Shaping a minibinder for a SWIM-type domain

An aspartate sits on a strand of our target, with an arginine and a glutamate in the loop just beyond it. It belongs to a SWIM-type domain-containing protein from Halobacteria, at a site where acidic side chains mix with small uncharged ones and tyrosines.

Here is the target, possibly one domain of the full protein: MSSESIQPDVEPRTVRAATEHMTVIEEAPALFSVTTQSGSEYTVDLREGVCSCHDYRNREPEGGCKHLRRTRMEVGQVDVETLTAELERTASELEMSAEQLEQKAQNFNEEASSLEAAIDRLQEVAR

And here is our starting binder, a helical design of 63 residues: MSDEERFEELKKEALKLLKRVGFKHKFNIMELFEVYFERMGIEAVEEFFERVKRLVAEREARQ

Folding the sequences together gives this model.
Amino acid sequence: MSSESIQPDVEPRTVRAATEHMTVIEEAPALFSVTTQSGSEYTVDLREGVCSCHDYRNREPEGGCKHLRRTRMEVGQVDVETLTAELERTASELEMSAEQLEQKAQNFNEEASSLEAAIDRLQEVAR
Amino acid sequence: MSDEERFEELKKEALKLLKRVGFKHKFNIMELFEVYFERMGIEAVEEFFERVKRLVAEREARQ
Repeated sequence: MSSESIQPDVEPRTVRAATEHMTVIEEAPALFSVTTQSGSEYTVDLREGVCSCHDYRNREPEGGCKHLRRTRMEVGQVDVETLTAELERTASELEMSAEQLEQKAQNFNEEASSLEAAIDRLQEVAR
Repeated sequence: MSDEERFEELKKEALKLLKRVGFKHKFNIMELFEVYFERMGIEAVEEFFERVKRLVAEREARQ
């Protein structure tokens, strides 16, 4: 049993964009304010696909920062079928990883039980 | 006038306009001016400035 596949292959920015609490408000045509759960505020301009956040400015991620991705979702500028398929694949990979971890935990419990029985036998011999 | 001098001039004027209408997110707009200049240069900044002027004009018309 291999543990090397416990980390699912996902794009974290898409997952964060879909799942994090963000309030998106259009302030002018194509210009949005994005407020995160922490209360931090950013501005997204969909005309050119830019954002004021550190991730956009300093990392220039392909496909945009989570704020850009979320704003596109809110205004319907995403391919729903492609996004749904990506999220479904991600959920399946997380479920498979969870099953693998549960099996590994069960194997550890069985091994611990075997060691406890061996200890009991050794203690009986020492009598 | 250098592009840097023009950029600073447009930023200062935009901030003045945004303050005049009490725009809540004015400093985020300033950060976008930085992004436009860094990524696209002065011509994109001038175009964005025109959009800021329209935003301000629309807010003034509502007041």

Nothing here has been measured; the structures and the effects on binding are all computed. Each mutant is made from the best design so far, the incumbent, and compared with it. A swap is carried forward only if it comes out ahead.

1. With R51I, the modelled complex seems more loosely bound. In the binder's third helix, R51 forms a salt bridge with target D45 and a hydrogen bond to the backbone of target P29, while lying against the target's like-charged R47. Isoleucine can make neither bond, which probably explains the loss, although the mutant's pose is too uncertain to confirm it.

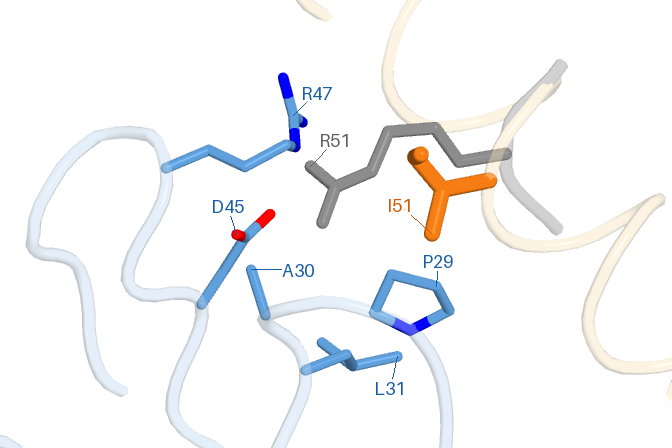
R51I, with the old side chain in gray, the new one in orange, and target P29, A30, L31, D45 and R47 in blue. The close-ups each come from a single predicted structure, whose polar contacts are dashed; only those that persist from model to model count as bonds in the text.

2. If we make V35I, the binder is predicted to bind better. This position in the second helix rests on target V50, Y56 and R57 both before and after. Isoleucine's extra carbon plausibly fills that patch more snugly, though nearby contacts also shift: binder N28, for instance, now reaches target S52. We keep V35I.

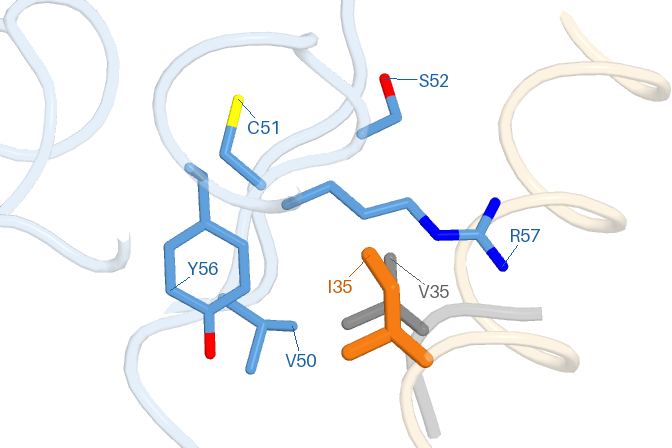
V35I among target V50, C51, S52, Y56 and R57.

3. We alter the binder by I29E, and its predicted grip loosens. Isoleucine here, in the second helix, only grazes target L31 and T43. Glutamate gains a hydrogen bond to T43, but binder N28 loses its bond to target S52. That loss, or the cost of bringing another negative charge to an acidic surface, may outweigh the gain.

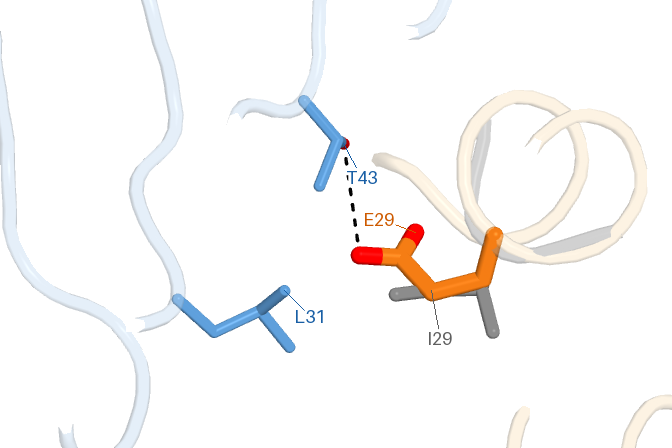
I29E beside target L31 and T43.

4. Swapping in E4R is expected to leave an equally good binder. Neither side chain at this first-helix position keeps in contact with the target, which is presumably why even a charge reversal matters so little.

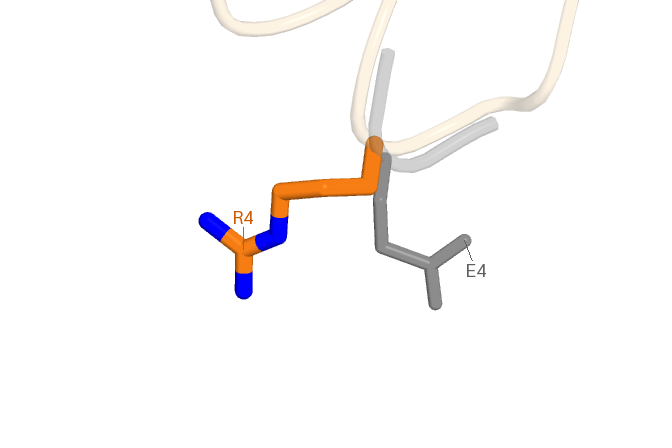
E4R, with no target residue near enough to draw.

5. Introduce F23Y and you get an improvement in predicted binding. This binder loop residue leans on target E27. Tyrosine preserves that contact and adds a hydrogen bond, so the likely benefit is a hydroxyl that gives the carboxylate a polar partner. F23Y joins the incumbent.

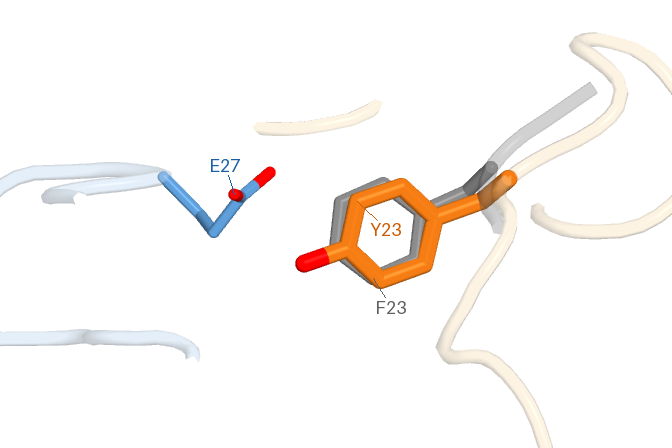
F23Y next to target E27.

6. With N28F, the computed complex seems far more loosely bound. In the second helix, N28 hydrogen-bonds to target S52 and the backbone of target E41, and nestles against target Y42 and T43. Phenylalanine lies instead across the target's T43, V50, C51 and S52, without those bonds. Binder Y23, H25 and L32 lose contacts too, suggesting that the ring is too bulky and unsettles its neighbours.

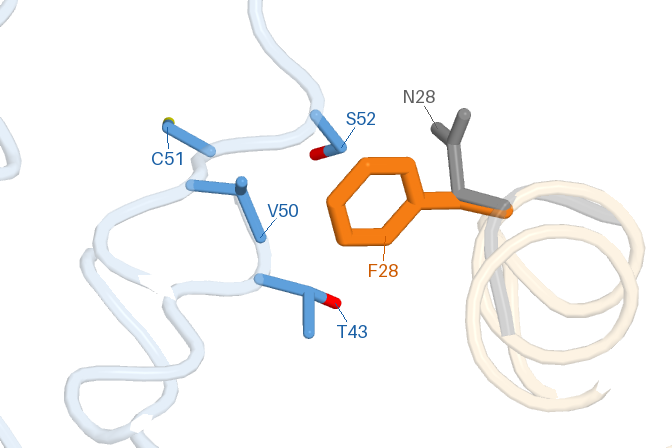
N28F, with the old binder laid onto the new pose, near target T43, V50, C51 and S52.

7. If we make L55R, the binder is predicted to bind much worse. L55, in the third helix, sits against target A28, a small nonpolar surface that offers nothing to a long, charged side chain. That mismatch is a plausible cause, but the mutant cannot be placed reliably, so we have no new contacts to check it against.

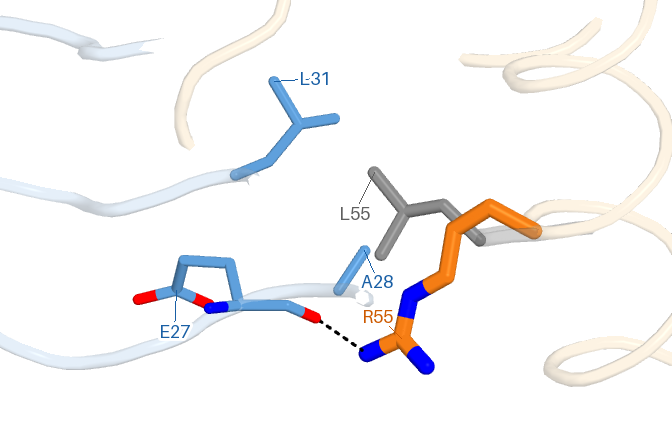
L55R with target E27, A28 and L31.

8. We alter the binder by I35E, and its modelled grip loosens sharply. Glutamate still touches target R57 but gives up V50 and Y56, and the salt bridge from binder E38 to R57 is among the other losses. Taken with the valine comparison, this suggests that position 35 needs nonpolar bulk, even with a positive charge close by.

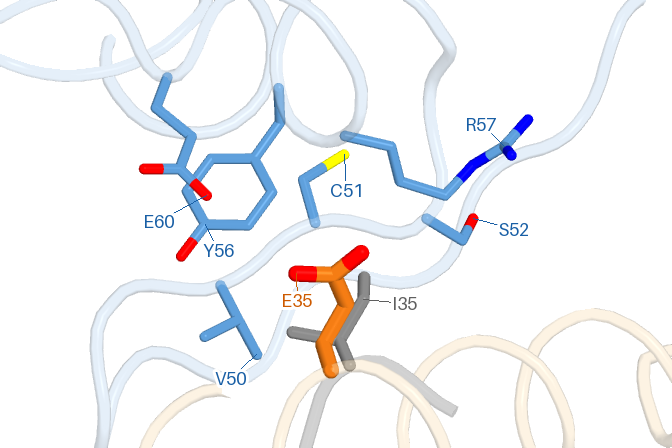
I35E among target V50, C51, S52, Y56, R57 and E60.

9. Swapping in N28T leaves a binder predicted to be about as good. Threonine stays against target Y42 and T43, trading asparagine's hydrogen bonds for bonding to T43. A small polar residue thus seems to fit where phenylalanine does not. Elsewhere, binder Y36 and F48 gain packing while Y23 loses its bond to target E27, so the tie may hide offsetting changes. We stay with N28.

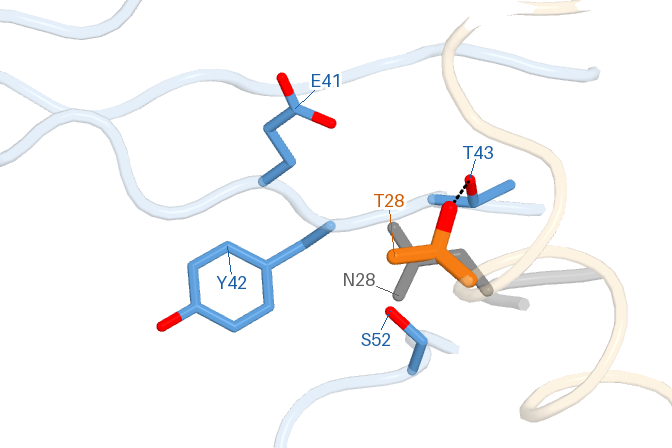
N28T beside target E41, Y42, T43 and S52.

10. Introduce E31I and the computed binding improves. Binder E31, in the second helix, touches target S52 and forms a salt bridge with target R57. Isoleucine packs against both, and comes out ahead even though binder E38 also loses its bridge to R57. Perhaps covering the arginine's hydrocarbon stem is worth more than ion pairs that must compete with water. We carry E31I forward.

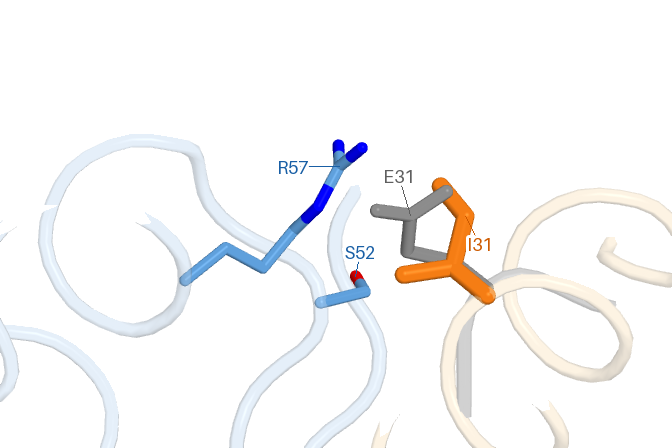
E31I with target S52 and R57.

11. With R39K, the modelled complex seems just as tightly bound. Arginine, late in the second helix, hydrogen-bonds to target Y56 and lies along both it and target E60. Lysine lets go of Y56 but forms a salt bridge with E60, apparently an even trade.

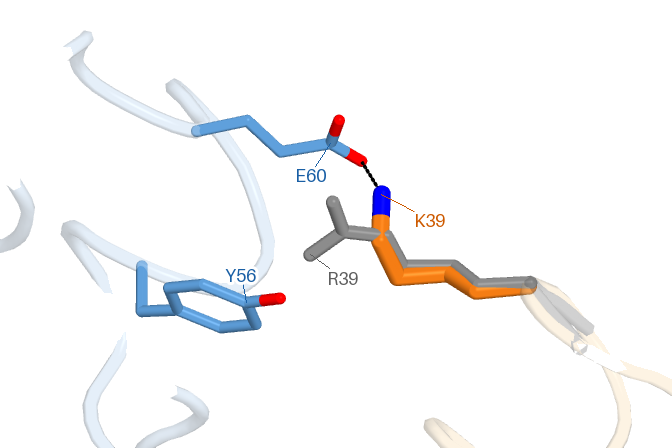
R39K near target Y56 and E60.

12. If we make K24R, the binder is expected to bind equally well. From this loop position, either side chain forms a salt bridge with target E41, so arginine seems to add nothing new.

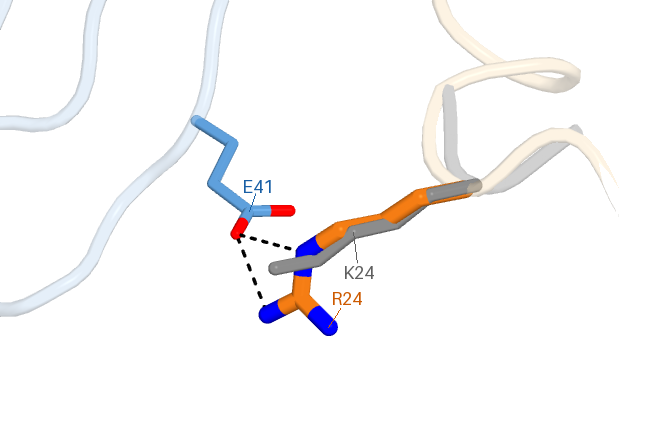
K24R beside target E41.

13. We alter the binder by M40F, and its predicted grip stays as it was. Methionine, in the second helix, rests on target E48, and the ring extends that contact to target V50. Touching more of the target brings no evident benefit here.

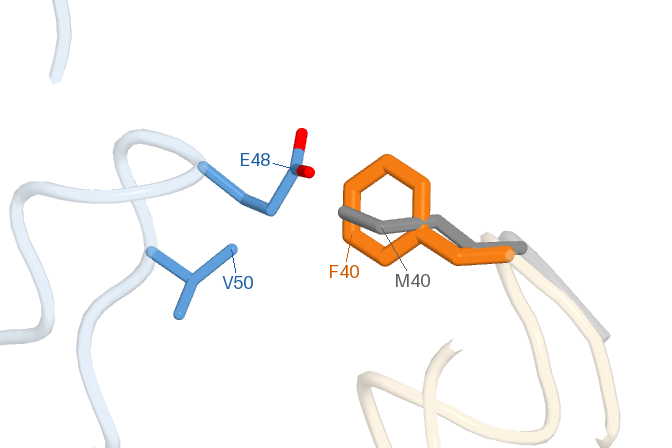
M40F with target E48 and V50.

14. Swapping in R51W is predicted to leave a far weaker binder. Tryptophan still lies against target R47, and it removes the pairing of like charges there, but the salt bridge to target D45 and the bond to the target's P29 backbone are gone. Since isoleucine also loses here, the arginine's polar contacts look like what counts.

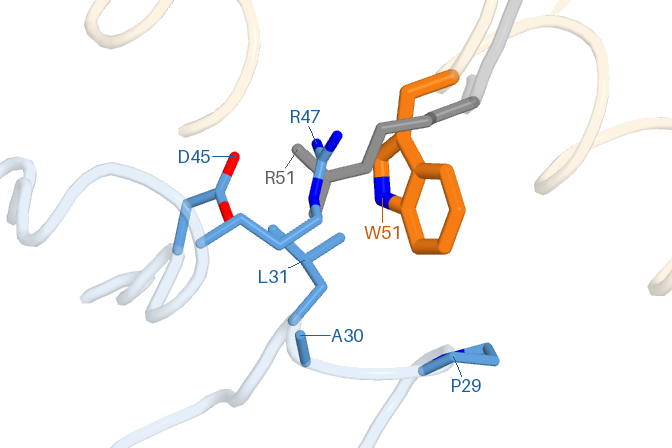
R51W among target P29, A30, L31, D45 and R47.

15. Introduce M30L and you get no real shift in computed binding. Although it lies in the second helix, this position makes no lasting contact with the target as either residue, which probably explains the tolerance.

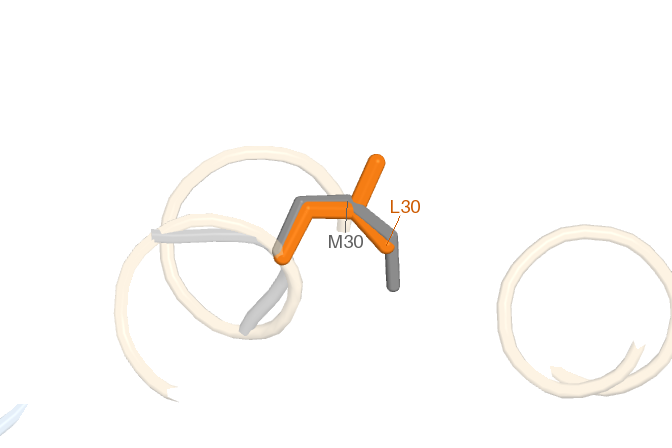
M30L, with no target residue within drawing range.

16. With K24H, the predicted complex seems about as tightly bound. Lysine's salt bridge to target E41 disappears, and histidine only brushes that residue. We can infer that the bridge contributes little.

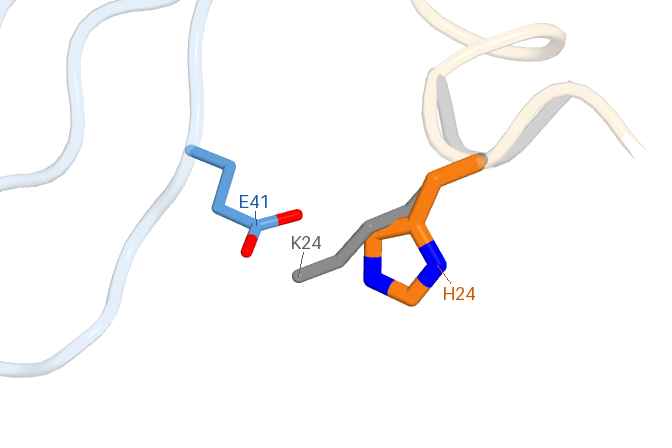
K24H next to target E41.

17. If we make M40Y, the binder is predicted to bind about equally well. Tyrosine rests on target E48 as methionine and phenylalanine do, so the position seems content with any of these large side chains. The incumbent stands.

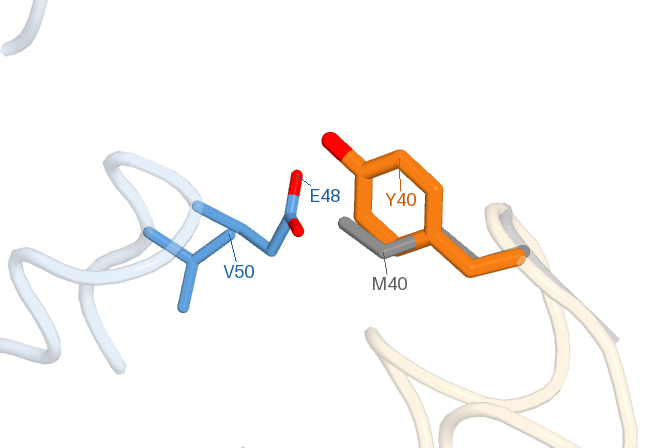
M40Y with target E48 and V50.

Our best design therefore carries F23Y/E31I/V35I. It is predicted to bind far better than the starting binder, and its interface is modelled with confidence.

Here is its sequence: MSDEERFEELKKEALKLLKRVGYKHKFNIMILFEIYFERMGIEAVEEFFERVKRLVAEREARQ

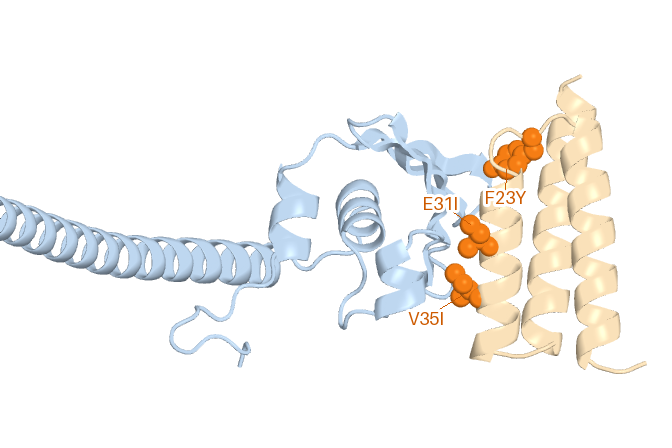
The whole final complex, with the target in pale blue, the binder in pale orange and the side chains of F23Y/E31I/V35I as orange spheres.

So what does this target want? The predictions favor a nonpolar face on the binder's second helix, with isoleucines at 31 and 35 covering the target's V50, S52, Y56 and R57. Binder L32 and Y36 sit in the interface too, though neither is tested. Beside that face, the predictions favor a small hydrogen-bonding residue at binder position 28, either asparagine or threonine, and in the loop a tyrosine at 23, facing target E27. On the third helix, they favor arginine at 51 for target D45 and the P29 backbone, and leucine at 55 against target A28.

Binder positions 4, 24, 30, 39 and 40 accept the swaps tried, with no predicted gain. What the predictions tell us to avoid is glutamate at 29 or 35, a bulky ring at 28, arginine at 55, and a hydrophobic replacement for the arginine at 51.